The binder covers a surface formed by helices and adjoining loops in a PucR C-terminal helix-turn-helix domain-containing protein from Actinomycetes. This surface mixes aromatic, polar and charged side chains, and the binder is a helical miniprotein of 93 residues. All structures and binding effects described here are computed, and would have to be confirmed by experiment.

Target sequence: MPARSALVARIVRPLAEAGGGELLRTATAYLDGGRNLEATARVLFVHPNTVRYRLGRIAVLTGYDLGDPHDADTVHLAIRLGRLAEAGISGTASVARS

Starting binder: SEELREQRKEQEREFREALERFDDEEDREYKKEAIEIFREYKKAETVEELKELLARAEKLIKSEEASEEIKGFFGDLITLLNMKIDEIEEAEQ

Structure prediction before any mutation:
């Protein structure tokens, strides 16, 4: 049973489906940007309180608190795995030339 | 609770001020829609009214034509709408 598929489905799917995908965008920007609330708000063009509100919604939907470093690492891993799967990373740039 | 209502009212003021300063001709019609949703939000007294406004804002945030900046205003509207819904539902308990 592929643990990475289960993690992506448990975390990424609820965030992508809720709020028109804004929760996934917010978690992505927050985690990619080093968990900086004000920087996240600036990147998304929203009020910092919108980011706070969404981080709370993320915790309710996933059970992971992004203020906790272990939870943040878990969610960040799931997001990166989902992104890699969508990009088709497995071997497409192979240099199998002779 | 009065703390939630006060926080929401402060965010309302900041939203209005930011939207007034926003002046992008290509987003003019989207700005008009944001203003209209905000006006109706202030008048809305029921969860049902607020959910109708929420659906409108959510549709617009998905627009491929709207700039990221105006989509930010719709994101902030969605937050205000949800805060007001939470207040009403809390008061009905």
């Amino acid at each position: 049973m592929p643990a990475r598929s289960a993690l992506v489905a448990r975390i990424v799917r609820p965030l992508a489906e809720a709020g028109g995908g804004e929760l996934l965008r917010t978690a992505t920007a927050y985690l990619d940007g080093g968990r900086n609330l004000e920087a996240t708000a600036r990147v998304l063009f929203v009020h910092p309180n919108t980011v706070r509100y969404r981080l709370g919604r993320i915790a309710v939907l996933t059970g992971y608190d992004l203020g906790d470093p272990h939870d943040a690492d878990t969610v960040h891993l799931a997001i990166r795995l989902g992104r890699l799967a969508e990009a088709g990373i497995s071997g497409t740039a192979s240099v199998a030339r002779s | 609770s009065e703390e939630l209502r006060e926080q929401r009212k402060e965010q309302e003021r900041e939203f209005r001020e930011a939207l007034e300063r926003f002046d992008d001709e290509e987003d003019r019609e989207y700005k008009k829609e944001a203003i209209e949703i905000f006006r109706e939000y202030k008048k809305a007294e029921t969860v049902e009214e607020l959910k109708e406004l929420l659906a409108r804002a959510e549709k617009l945030i998905k627009s491929e034509e709207a700039s990221e900046e105006i989509k930010g205003f719709f994101g902030d509207l969605i937050t205000l709408l949800n805060m007001k819904i939470d207040e009403i539902e809390e008061a009905e308990q």

At the outset, the binder's helix 4 lies across the target's F45, V46, H47, T50 and Y53. Helix 1 reaches the target's H47, and helix 3 meets its G20 and E22.

## Candidate 1: Q7M and N82E

Together, Q7M and N82E are predicted to stabilize the complex. In helix 1, Q7 has no consistent target contact, whereas methionine rests against the target's N49 and Y53. In helix 4, E82 keeps the asparagine's contact with Y53 and adds a salt bridge to the target's R57. Binder L4 also meets Y53, while binder T79 loses its hydrogen bond to the target's T50. Either mutation could contribute, and both enter the current lead.

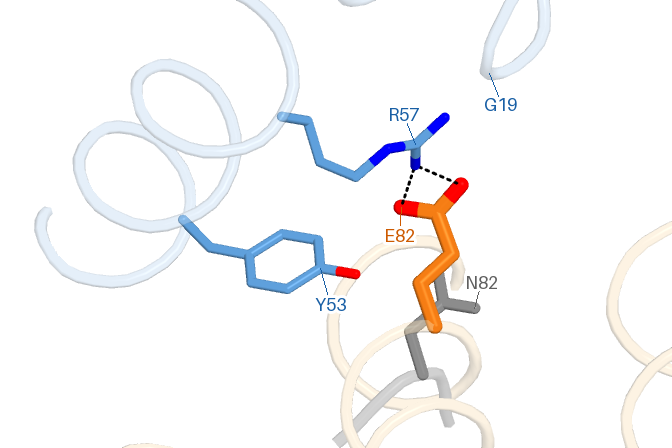
N82E near the target's G19, Y53 and R57, with the old side chain gray, the new one orange and target residues blue. Throughout, dashed lines are the polar contacts of just the one model drawn; the text follows the consensus of the predictions, so the two can differ.

## Candidate 2: Q11K and D86Y

With Q11K and D86Y, the design scores far below the current lead. Q11 in helix 1 had touched the target's H47 and hydrogen-bonded to its T50, while D86 in helix 4 had hydrogen-bonded to its Y53. The model cannot place this candidate reliably, so its contacts are unknown and neither mutation can be singled out.

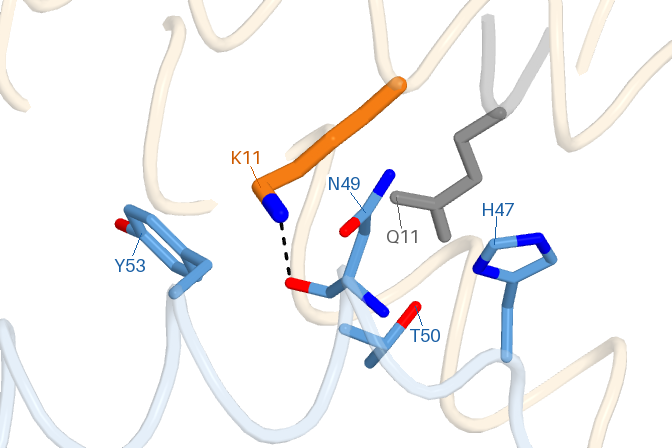
Q11K with the target's H47, N49, T50 and Y53.

## Candidate 3: Q11M

Q11M is expected to enhance affinity. Methionine gives up the hydrogen bond to the target's T50 but lies against its H47 and N49, suggesting that a flexible nonpolar chain suits this spot better than an amide. The gain comes although binder M7 and E58 lose contact with the target's Y53 and G19, respectively. M11 is carried forward.

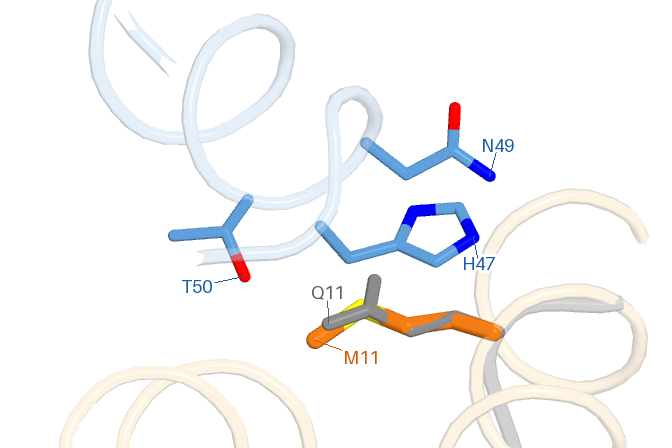
Q11M with the target's H47, N49 and T50.

## Candidate 4: E68S

E68S leaves predicted affinity essentially unchanged. Serine at this helix 4 position still touches the target's F45 but loses the salt bridge to its R25, while binder M7 regains the target's Y53. The bridge seems to add little, and the current lead keeps E68.

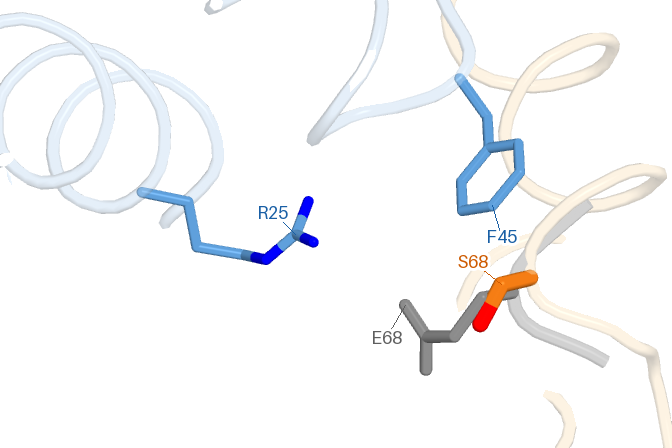
E68S beside the target's R25 and F45.

## Candidate 5: M7R

The model finds the binder less likely to bind with M7R. Methionine contacts the target's N49 and R52, with a backbone hydrogen bond to N49. Arginine touches both residues but lacks that bond and brings a positive charge close to R52. Repulsion is a plausible cause, and M7 stays.

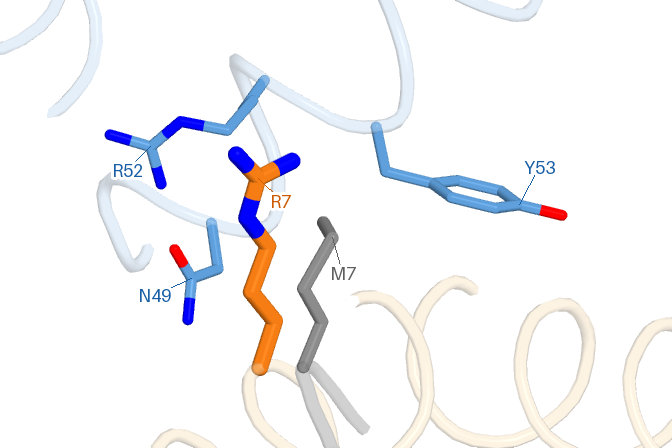
M7R with the target's N49, R52 and Y53.

## Candidate 6: D86E

D86E scores level with the current lead. Both acids hydrogen-bond to the target's Y53, so the extra chain length appears to be tolerated. Binder M7 also touches Y53 again, without evident benefit, and D86 is retained.

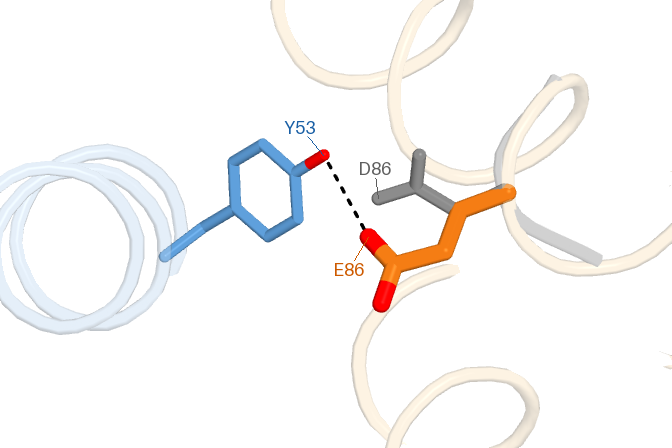
D86E beside the target's Y53.

## Candidate 7: E68T

E68T has no appreciable effect on the predicted stability of the complex. Like serine, threonine keeps contact with the target's F45 and forfeits the bridge to its R25. This reinforces the inference that the charge pair is dispensable, though the current lead is unchanged.

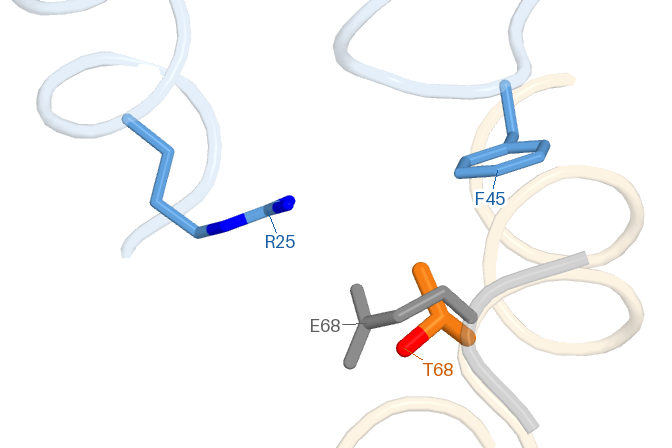
E68T beside the target's R25 and F45.

## Candidate 8: E14S, F73A, G75S and I78K

The combination of E14S, F73A, G75S and I78K scores above the current lead. In helix 4, G75 had only grazed the target's T50 and R54, and I78 had no consistent partner. Now S75 hydrogen-bonds to the target's E22, while K78 lies against that acid and forms a salt bridge with it. Binder M7 and D86 also gain packing against the target's Y53.

In helix 1, S14 gives up the glutamate's hydrogen bond and most of its contact with the target's H47. Position 73 remains marginal to the target's F45. Complementing E22 is an attractive explanation, but no mutation is isolated, and all four pass into the current lead.

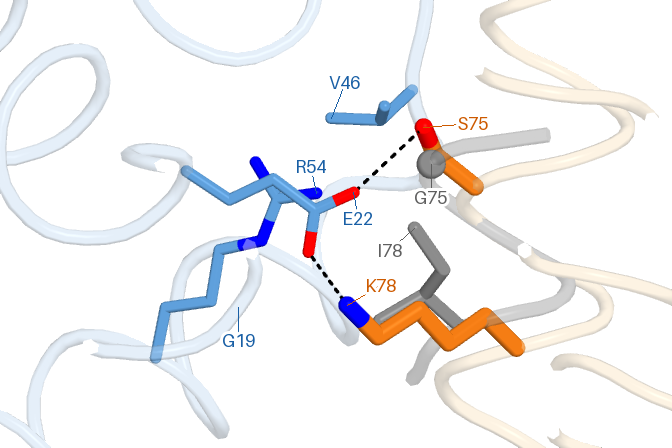
G75S and I78K with the target's G19, E22, V46 and R54.

## Candidate 9: E69R, S75D, K78G and E82V

Introducing E69R, S75D, K78G and E82V into helix 4 is predicted to destabilize the complex. R69 largely loses the glutamate's contact with the target's F45. D75 trades the hydrogen bond to the target's E22 for contact with its V46 and a salt bridge to its R54. G78 abandons E22, and V82 keeps the target's Y53 but cannot pair with its R57. Binder D86 also packs less against Y53. The new bridge apparently fails to offset these losses, and the set is discarded.

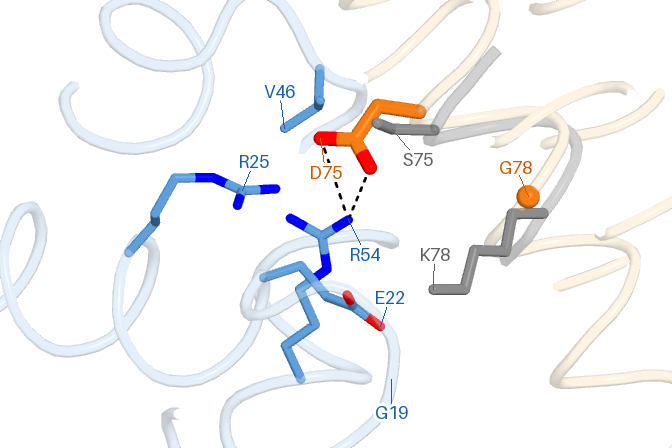
S75D and K78G with the target's G19, E22, R25, V46 and R54.

## Candidate 10: E10A

With E10A, the binder is about as likely to bind as before, by the model. E10 in helix 1 rests on the target's H47 and hydrogen-bonds to its N49, whereas alanine scarcely reaches either. The glutamate remains, although its contacts seem to contribute little.

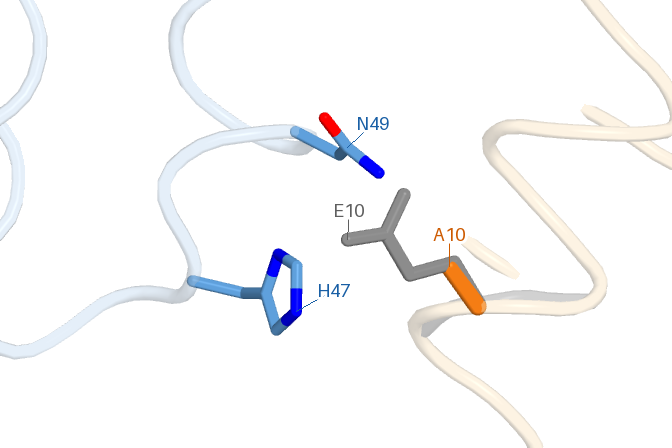
E10A beside the target's H47 and N49.

## Candidate 11: M7T, G72M, K78R and E82I

A large reduction in affinity is expected from M7T, G72M, K78R and E82I together. These mutations replace the methionine against the target's N49, R52 and Y53, the glycine near its L44, F45 and V46, and the salt-bridge partners of its E22 and R57. No dependable binding arrangement emerges, leaving the cause unresolved, and none is kept.

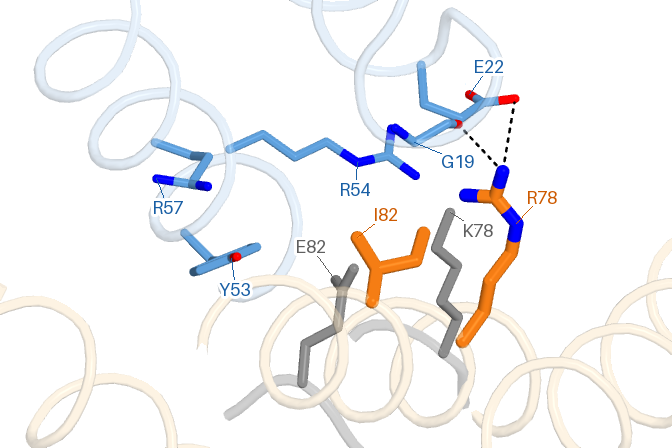
K78R and E82I with the target's G19, E22, Y53, R54 and R57.

## Candidate 12: E10A and I61V

Pairing E10A with I61V scores about the same as the current lead. A10 again loses the hydrogen bond to the target's N49 and most contact with its H47. In helix 3, both isoleucine and valine only brush the target's E22, consistent with a peripheral role. Neither mutation is adopted.

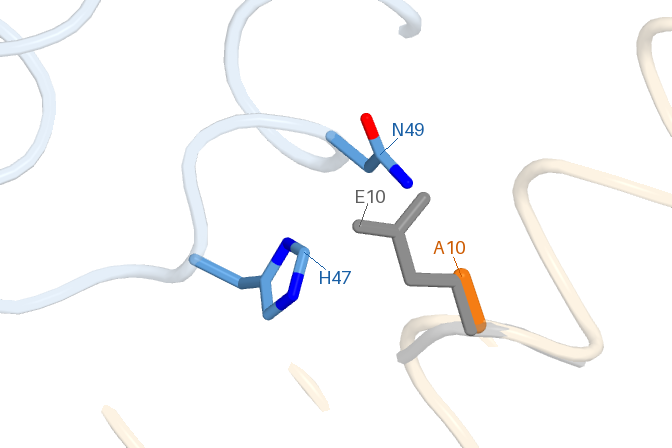
E10A with the target's H47 and N49.

## Candidate 13: S14P, I61F, E68Y and D76G

S14P, I61F, E68Y and D76G make binding far less likely, by the model. The first three positions had little target contact, but D76 in helix 4 had nestled against the target's V46 and H47, hydrogen-bonding to the H47 backbone and to T50. Glycine cannot supply those side-chain bonds, and proline may disturb helix 1. The modelled placement is too uncertain to test either explanation, and the current lead stands.

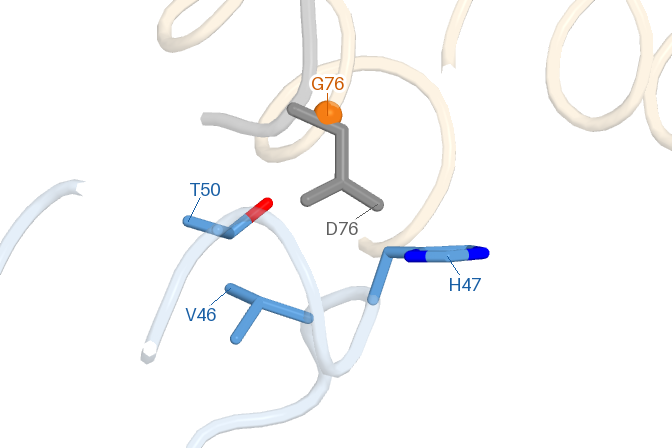
D76G with the target's V46, H47 and T50.

## Candidate 14: E10D, E69Y, G72M and D76E

The set E10D, E69Y, G72M and D76E is predicted to destabilize the complex greatly. D10 loses the hydrogen bond to the target's N49, and Y69 leaves its F45, which M72 now contacts. E76 preserves both of the aspartate's hydrogen bonds but loses its packing against the target's V46 and H47. Binder S14 gains a hydrogen bond to H47. Longer side chains at 72 and 76 may spoil the fit against this loop, though their effects cannot be separated. All four are rejected.

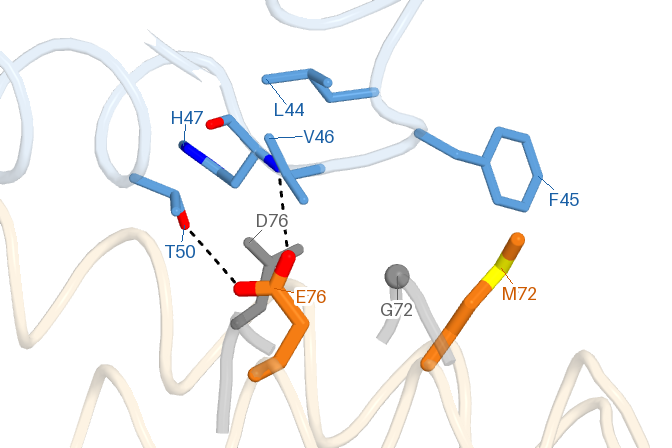
D76E and G72M with the target's L44, F45, V46, H47 and T50.

## Candidate 15: G72W and S75Y

G72W with S75Y scores far below the current lead. W72 contacts the target's F45 as binder E69 loses it, and Y75 lies against the target's E22 without serine's hydrogen bond. Binder T79 recovers its bond to the target's T50. Two bulky rings may keep helix 4 from seating closely, so the new contacts need not mean a better fit. The small residues stay.

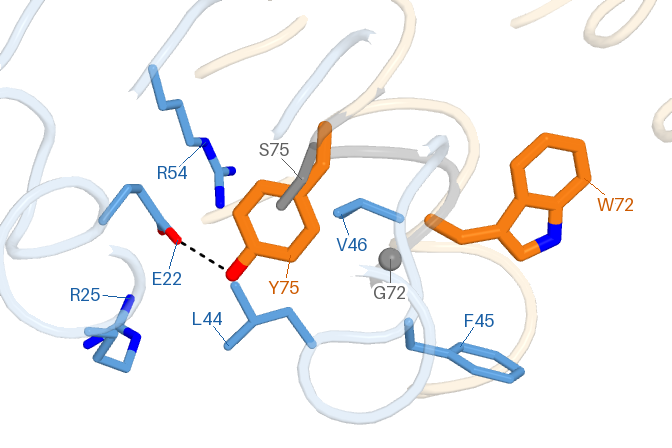
S75Y and G72W with the target's E22, R25, L44, F45, V46 and R54.

## Candidate 16: E82I

On its own, E82I is expected to reduce affinity. Isoleucine still touches the target's Y53 but loses the salt bridge to its R57. Binder K78 and D86 lose packing against the target's E22 and Y53, respectively, while binder S14 and S75 gain hydrogen bonds to its H47 and R54. This single mutation suggests that the charge at 82 matters, and E82 is retained.

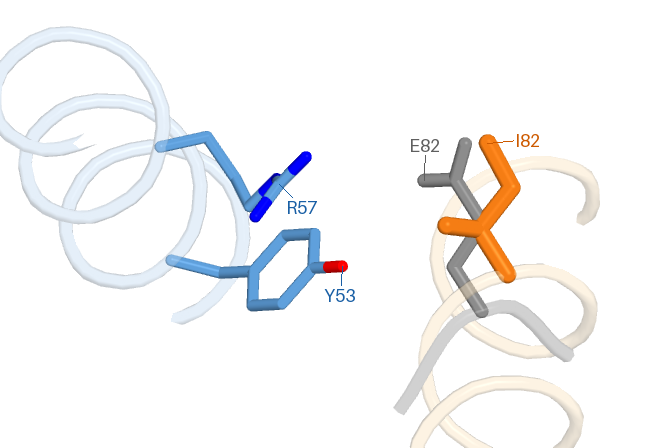
E82I with the target's Y53 and R57.

## What the predictions favor

The best design is candidate 8, carrying Q7M, Q11M, E14S, F73A, G75S, I78K and N82E. It scores far above the starting binder, and its interface is modelled with confidence.

Final binder: SEELREMRKEMERSFREALERFDDEEDREYKKEAIEIFREYKKAETVEELKELLARAEKLIKSEEASEEIKGAFSDLKTLLEMKIDEIEEAEQ

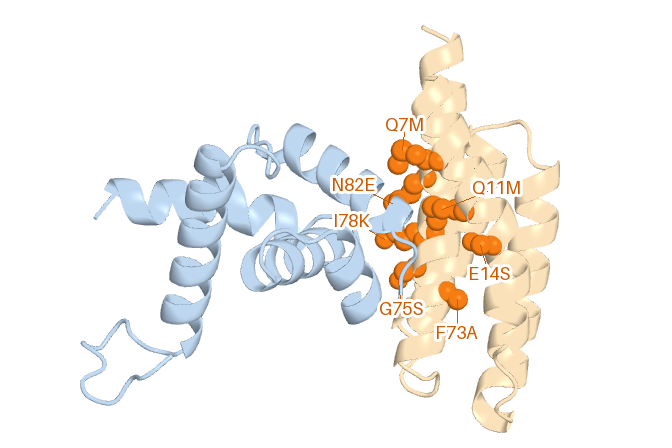
The final complex, with the target pale blue, the binder pale orange and side chains that differ from the start as orange spheres.

The predictions favor an interface carried by binder helices 1 and 4. Binder L4, M7, T79, E82, M83 and D86 surround the target's Y53, while M11 supplies a flexible nonpolar chain against its H47 and N49. Position 7 favors methionine over arginine, probably because the target's R52 is close. Position 82 favors an acid facing the target's R57, and either acid serves at 86.

With less certainty, since they were changed only in groups, the predictions also favor serine at 75 and lysine at 78 facing the target's E22, and aspartate at 76 against its H47 backbone and T50. The side-chain bonds at binder positions 10 and 68 appear optional. The changes to avoid are a positive charge at 7, loss of the acid at 82 and, probably, bulk at 72 and 75, since every candidate that enlarges G72 scores far lower.